A nanobody against Streptomyces ketohydroxyglutarate aldolase

Target, the aldolase or possibly one domain of it: MNSASSDSRDAGSEVRKVRVIVALDPDRFDAAVAAARNAGLTVESEMREIGTVVGTVPENALAALAAADGVEEVEQERTYRLPDPGSPMQ

Starting nanobody (VHH): QVQLQESGGGLVQAGGSLRLSCTTSGFASGLSFISWFRQAPGEEREFVGRINARDGSTRYADSVKGRFTISRDNAKNTFYLQMNSLKTEDTAVYYCAAASAGTTNPYWGQGTQVTVSS

Predicted starting complex, target first:
Amino acid sequence: MNSASSDSRDAGSEVRKVRVIVALDPDRFDAAVAAARNAGLTVESEMREIGTVVGTVPENALAALAAADGVEEVEQERTYRLPDPGSPMQ
Amino acid sequence: QVQLQESGGGLVQAGGSLRLSCTTSGFASGLSFISWFRQAPGEEREFVGRINARDGSTRYADSVKGRFTISRDNAKNTFYLQMNSLKTEDTAVYYCAAASAGTTNPYWGQGTQVTVSS
């Protein structure tokens, strides 16, 4: 059946984590990192000198992360999402 | 290997204009943000502006809004900082910096000196 539309976590990946790069208010880095964590970000590295952090976040928390105080932009890591191999020809 | 290189700095009179370039290479999966910072002697490095390399949206520090513009030239892997209506307080070394989700440290250029004389 359609597991992608289920409201159950039991469908295997209701809460998929994605890697993100997050631009923060450079004047309030520590407070902005704390707000990002409270919004669901697991921080993997901090690039304080440019006001940026890299980490992972549940996909369904991206909107909350983007709205957190001091969080200015959130970009997902680009993943390979081209058509299945061989689909243009066969 | 990732490289950033600034160019275009120099001496300019107040009220004048200058365009800086940041040439990028070595990024295998593409960029997320390119940022411009500046540092005057004895001061901390100051945020100037940022461009989202994916969609081109920009953000500027209040001190430069309306005078500075960041843009991109995909054909040359180059980002620009157009500086208009320059003031003596804009005198600084200007740096570009880049980051992507696959990195643990930012990449920095060498810096280019901008000197605004009265």
């Amino acid at each position: 059946m359609n597991s992608a539309s289920s409201d159950s976590r039991d469908a295997g990946s209701e809460v998929r984590k994605v890697r993100v790069i997050v631009a923060l208010d450079p004047d309030r880095f520590d407070a902005a990192v704390a707000a990002a964590r409270n919004a669901g970000l697991t921080v993997e590295s901090e690039m304080r000198e440019i006001g940026t952090v890299v980490g992972t976040v549940p996909e369904n928390a991206l909107a909350a992360l983007a709205a957190a105080d001091g969080v200015e932009e959130v970009e997902q890591e680009r993943t390979y999402r081209l058509p299945d191999p061989g689909s243009p020809m066969q | 290997q990732v490289q950033l290189q600034e160019s275009g700095g120099g001496l300019v009179q107040a009220g004048g204009s200058l365009r800086l370039s940041c040439t990028t290479s070595g990024f295998a999966s593409g960029l997320s943000f390119i940022s411009w910072f500046r540092q005057a002697p004895g001061e901390e490095r100051e945020f100037v502006g940022r461009i989202n390399a994916r969609d081109g949206s920009t953000r500027y520090a209040d001190s430069v809004k309306g005078r500075f513009t960041i843009s991109r030239d995909n054909a040359k892997n180059t980002f620009y900082l157009q500086m208009n209506s320059l003031k003596t307080e804009d005198t600084a070394v200007y740096y570009c910096a880049a980051a992507s989700a696959g990195t643990t440290n930012p990449y920095w250029g060498q810096g280019t000196q901008v000197t605004v004389s009265s």

The site is a set of target strands and adjoining loops. I21, A23, M47 and I50 form a nonpolar patch, bordered by acidic residues including D25, D27, E72, E73 and E75. The nanobody meets it with all three CDR loops and part of its framework. Numbering is sequential along each chain and follows no antibody scheme.

All structures and changes in binding here are predictions, and none has been measured. Each trial makes one or two swaps in the incumbent, the best design so far, and is compared with it.

Trial 1 is R54->E in CDR2, and predicted binding is about the same. The arginine forms a salt bridge with target E75 and a hydrogen bond to the Q76 backbone, but lies near the positive R78. Glutamate pairs with R78 instead. With both charges on offer, the swap probably trades one partner for another. R54 stays.

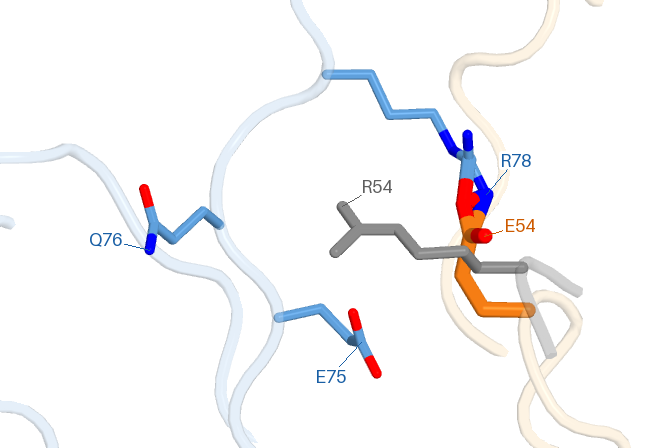
R54->E beside target E75, Q76 and R78, with the old side chain gray, the new one orange and target residues blue. Throughout, dashed lines are the polar contacts of just the one model drawn; the description keeps to bonds found in a majority of the models.

Trial 2, N52->F in CDR2, gives a predicted loss. Asparagine hydrogen-bonds to target E73 and E75, whereas phenylalanine only rests against A23, E72 and E73. Binder F33 also loses touch with E73 and E75. The ring seems a poor substitute for a small hydrogen-bond donor among these acids.

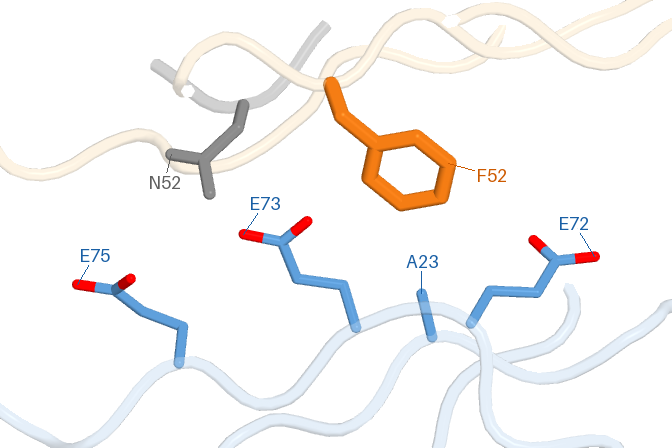
N52->F with target A23, E72, E73 and E75.

Trial 3, S29->D/L31->I in CDR1, is predicted to bind better. Neither original residue has a steady target contact, nor does the new isoleucine, and the aspartate sits near the like charge of target E77. Elsewhere, binder R59 picks up target P26 and binder A101 picks up target I21. The swapped residues' own contacts do not explain the gain, and neither can be credited alone. Both enter the incumbent.

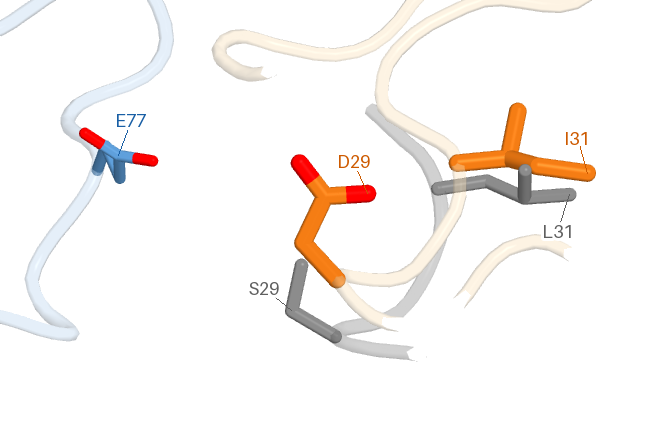
S29->D/L31->I with target E77.

Trial 4 combines F33->L in CDR1 with S57->T in CDR2, for a large predicted loss. F33 spans target I21, A23, T52, E73 and E75, while leucine reaches only the glutamates. Threonine gives up the serine's hydrogen bond to target E73. Lost nonpolar packing is a likely cause, though the swaps are not separated here.

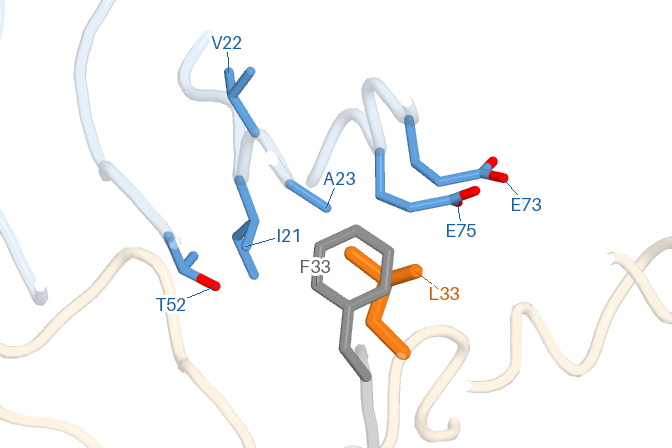
F33->L with target I21, V22, A23, T52, E73 and E75.

Trial 5, S57->N, brings a predicted gain and is carried forward. Serine hydrogen-bonds to target E73, whereas asparagine only grazes it, so the contacts leave the improvement unexplained. That bond does appear dispensable, which points further toward F33->L as the trouble in trial 4.

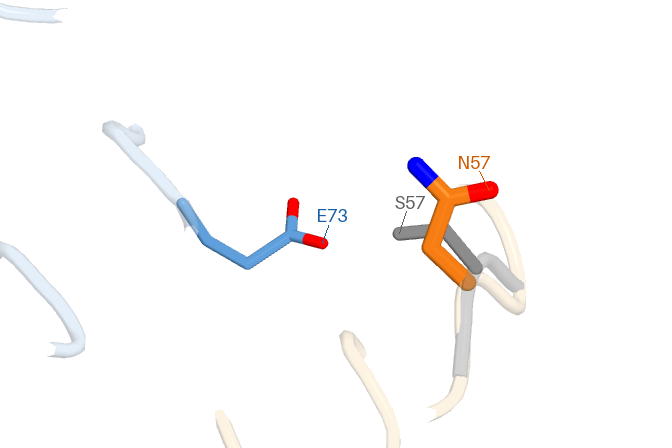
S57->N beside target E73.

Trial 6, F33->Y/N57->Y, is predicted to bind far worse. Y33 keeps most of the phenylalanine's packing and adds hydrogen bonds to the backbone of target I21 and E73, but no longer lies against E75. Y57 makes fuller contact with target E73. Burying a hydroxyl may cost more than the new bonds repay, although either tyrosine could be responsible.

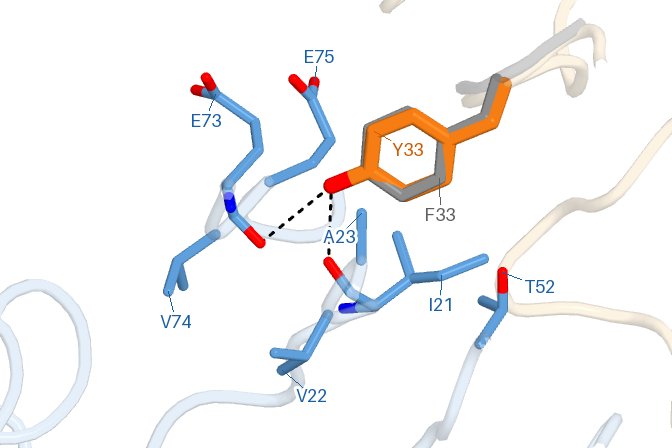
F33->Y with target I21, V22, A23, T52, E73, V74 and E75.

Trial 7 makes F33->W alone, and the predicted loss is large. Tryptophan covers target I21, V22, A23, T52 and E73 and hydrogen-bonds to T52. It leaves target E75, however, and binder N52 loses its hydrogen bond to that residue. The larger ring plausibly fits only by disturbing the neighbouring polar contacts.

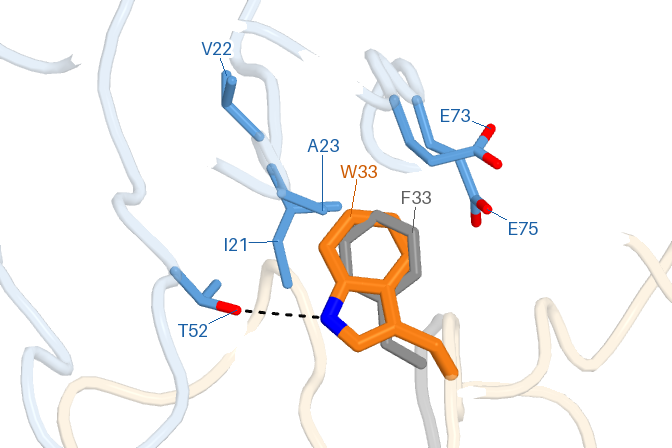
F33->W with target I21, V22, A23, T52, E73 and E75.

In trial 8, R59->M in CDR2 produces a large predicted loss. Arginine forms salt bridges with target D25 and E72 and lies against P26. Methionine keeps only the packing on E72, and the bridge from binder R50 to E72 disappears too. A long neutral side chain apparently cannot stand in for a positive one at this acidic edge.

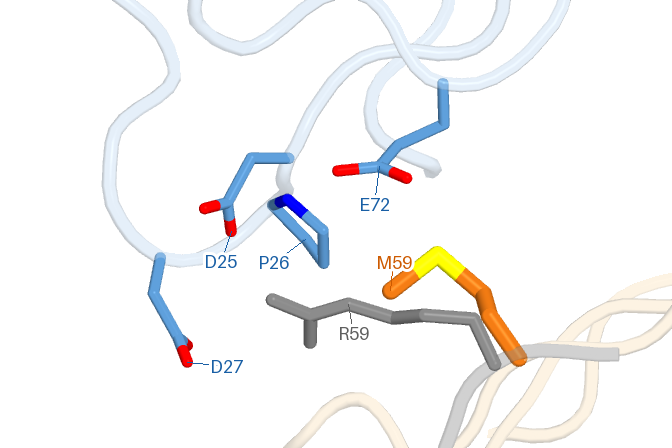
R59->M with target D25, P26, D27 and E72.

Trial 9, R54->H/P106->W, is predicted to bind worse. Histidine replaces the salt bridge to target E75 with a hydrogen bond. In CDR3, proline rests on target M47 and I50, and tryptophan extends to I21 and T52 as well. The binder shifts, with S32 leaving target I21 and F33 leaving target T52. The added bulk may displace existing contacts, but the missing charge could also matter.

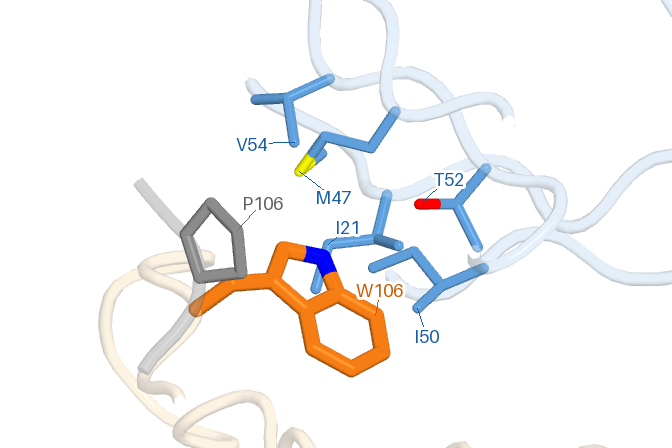
P106->W with target I21, M47, I50, T52 and V54, the old binder laid onto the new pose.

Trial 10 is F33->T, with a large predicted loss. Of the broad surface beneath the phenylalanine, threonine merely brushes target A23. Binder S32 comes off target I21, and binder N52 loses its bond to target E75. A small polar side chain seems unable to fill this space or support the contacts around it.

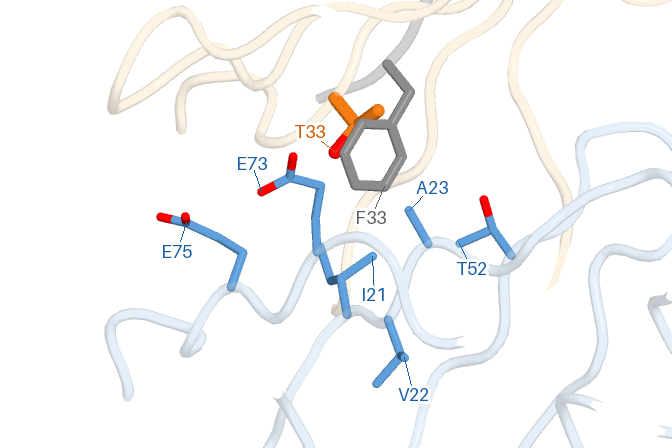
F33->T with target I21, V22, A23, T52, E73 and E75.

With A99->W in CDR3, trial 11 is predicted to bind far worse. Alanine touches only target M47, while tryptophan also reaches I21, I50 and V54. The binder moves on the site, S32 loses target I21, and both F33's packing and N52's hydrogen bond at target E75 go. The ring probably needs more room than the original arrangement allows.

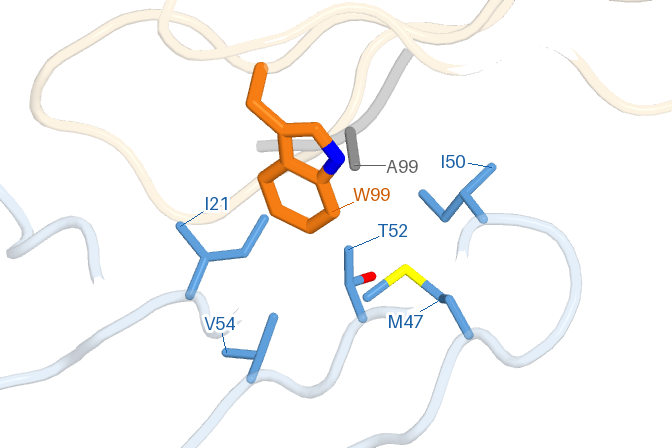
A99->W with target I21, M47, I50, T52 and V54.

Trial 12, N52->R/A99->I, ends in a large predicted loss. Arginine turns the hydrogen bonds with target E73 and E75 into salt bridges, and isoleucine adds target I21 and I50 to the M47 contact. Both look chemically suitable, yet binder S32 loses target I21 and binder F33 loses target T52. Crowding by either larger residue is a possible reason.

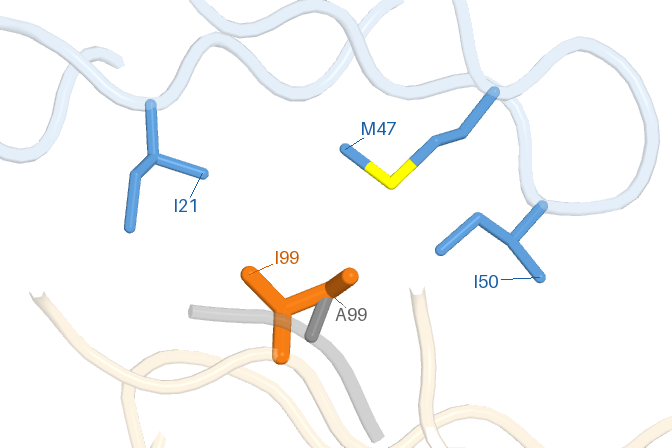
A99->I with target I21, M47 and I50.

Trial 13, S32->K/D55->E, leaves predicted binding essentially unchanged. In CDR1, lysine keeps the serine's contact with target I21 and adds packing on E75, without a salt bridge. In CDR2, the acid at 55 remains near target E75, though no longer near E73. Binder F33 loses target T52. These changes may be minor or may cancel, and neither swap is kept.

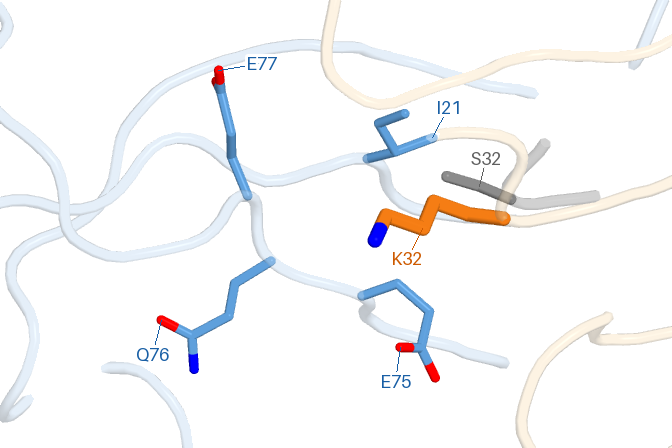
S32->K with target I21, E75, Q76 and E77.

For trial 14, N57->Y/P106->F, the prediction is much worse binding. Y57 finds no steady partner, and F106 keeps target I50 but exchanges M47 for I21. The binder is repositioned, with S32 off target I21 and F33 off target T52 and E75. This resembles trial 9 and suggests that an aromatic ring at 106 unsettles CDR1, though neither trial isolates it.

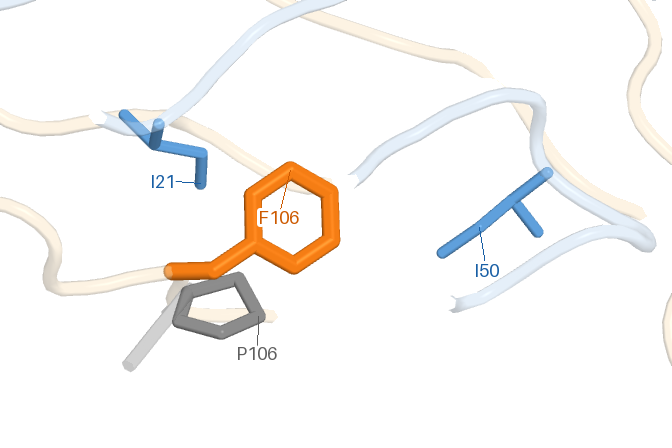
P106->F with target I21 and I50, the old binder laid onto the new pose.

Trial 15, S32->D, yields a predicted gain and becomes the incumbent. Aspartate lies against target I21 just as serine does, while binder R54 regains a hydrogen bond to the target Q76 backbone. An extra acid is not an obvious match for this surface, so the benefit may be indirect, through the way the loops settle.

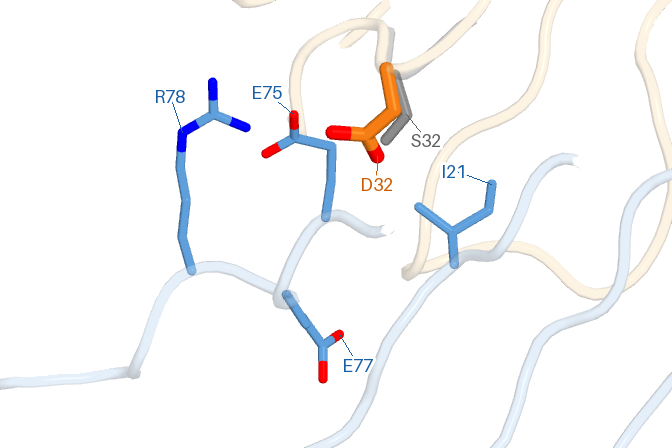
S32->D with target I21, E75, E77 and R78.

Trial 16, D32->M/R54->G, is predicted to bind far worse. Methionine spreads from target I21 onto E75 and E77. Glycine removes the arginine's packing and salt bridge at target E75, along with its bond to Q76. Since glutamate is tolerated at 54 in trial 1, losing the side chain may matter more than losing the charge, but the methionine's share is unknown.

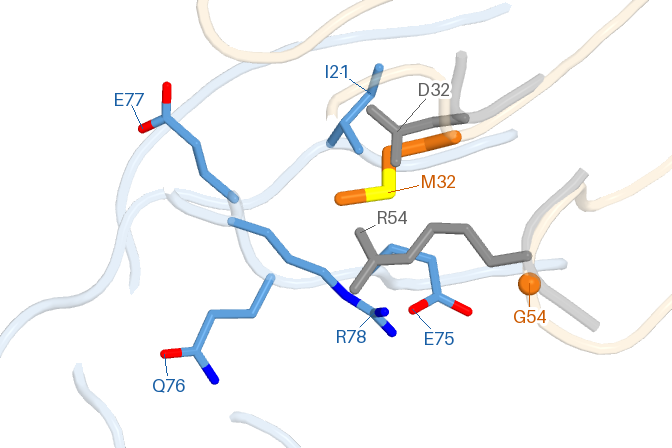
D32->M/R54->G with target I21, E75, Q76, E77 and R78.

Trial 17 makes N52->H/R59->Y and gives a large predicted loss. Histidine touches target E73 but lacks the asparagine's hydrogen bonds to E73 and E75. Tyrosine hydrogen-bonds to target E73 and the E72 backbone, in place of the arginine's salt bridges with D25, D27 and E72. The result fits trials 2 and 8, where replacing either residue alone is unfavorable.

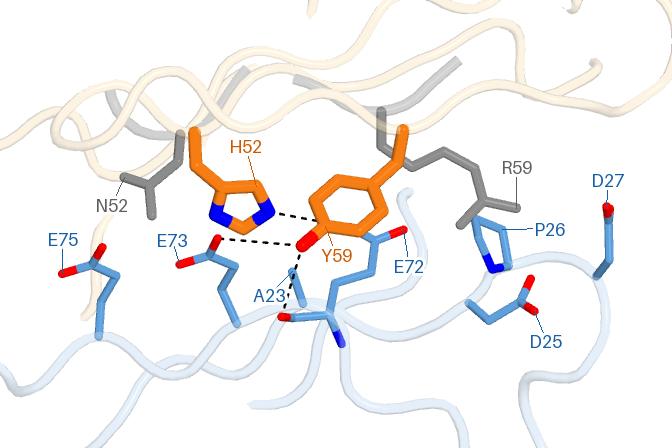
N52->H/R59->Y with target A23, D25, P26, D27, E72, E73 and E75.

Trial 18, D29->S, restores the starting residue with no appreciable change in predicted binding. In the incumbent, D29 has a backbone hydrogen bond with target R78, while serine has no lasting contact. That bond seems to contribute little. L31->I may therefore matter more in trial 3, although the surrounding sequence now differs. The incumbent keeps D29.

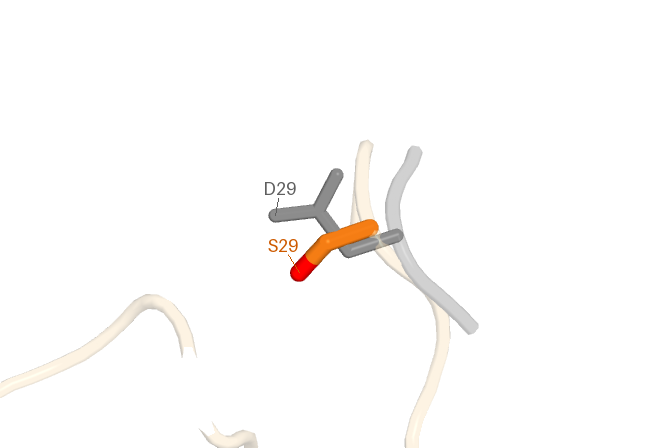
D29->S, with no target residue near enough to draw.

Trial 19, A99->L, is predicted to bind much worse. Leucine adds target I50 to the alanine's M47 contact, but binder F33 loses target V22 and T52, and binder N52 stops packing against target E73. As with tryptophan and isoleucine here, extra bulk appears to gain local contact at the expense of F33's fit.

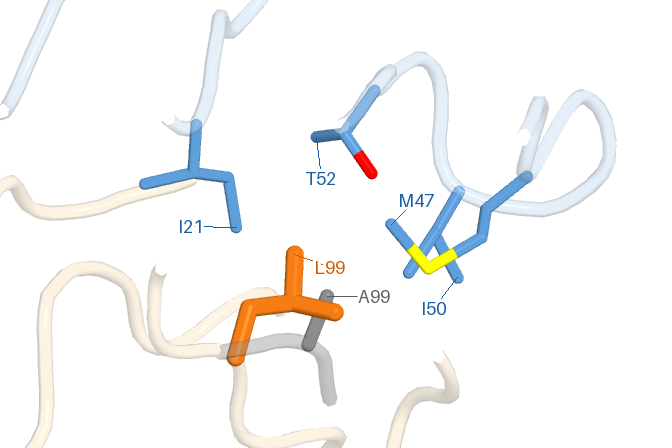
A99->L with target I21, M47, I50 and T52.

The best design overall is the incumbent from trial 15, carrying S29->D/L31->I/S32->D/S57->N. It is predicted to bind far better than the start, and its interface is modelled with confidence.

Final sequence: QVQLQESGGGLVQAGGSLRLSCTTSGFADGIDFISWFRQAPGEEREFVGRINARDGNTRYADSVKGRFTISRDNAKNTFYLQMNSLKTEDTAVYYCAAASAGTTNPYWGQGTQVTVSS

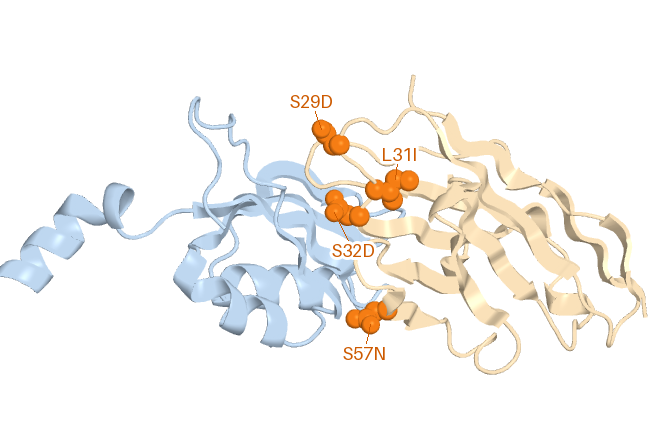
The whole final complex, target pale blue and binder pale orange, with side chains that differ from the start as orange spheres.

The predictions favor a binder with phenylalanine at 33, lying across target I21, V22, A23 and T52 and reaching E73 and E75. Around it they favor polar partners for the acids: a compact hydrogen-bonding asparagine at 52 for target E73 and E75, and a positive arginine at 59 for target D25, D27 and E72. Position 54 accepts arginine or glutamate, apparently because target E75 and R78 are both within reach. Binder R50 and the framework aromatics F37, F47 and W108 also make contacts, but are untested.

Over target M47 and I50, the predictions favor small side chains, alanine at 99 and, less certainly, proline at 106. The things to avoid are bulk at those positions, a smaller or larger residue at 33, a ring at 52, a neutral residue at 59 and possibly glycine at 54. The predicted gains come from modest swaps at the margins in CDR1 and CDR2, including aspartate at 32 and asparagine at 57, which leave the central contacts in place.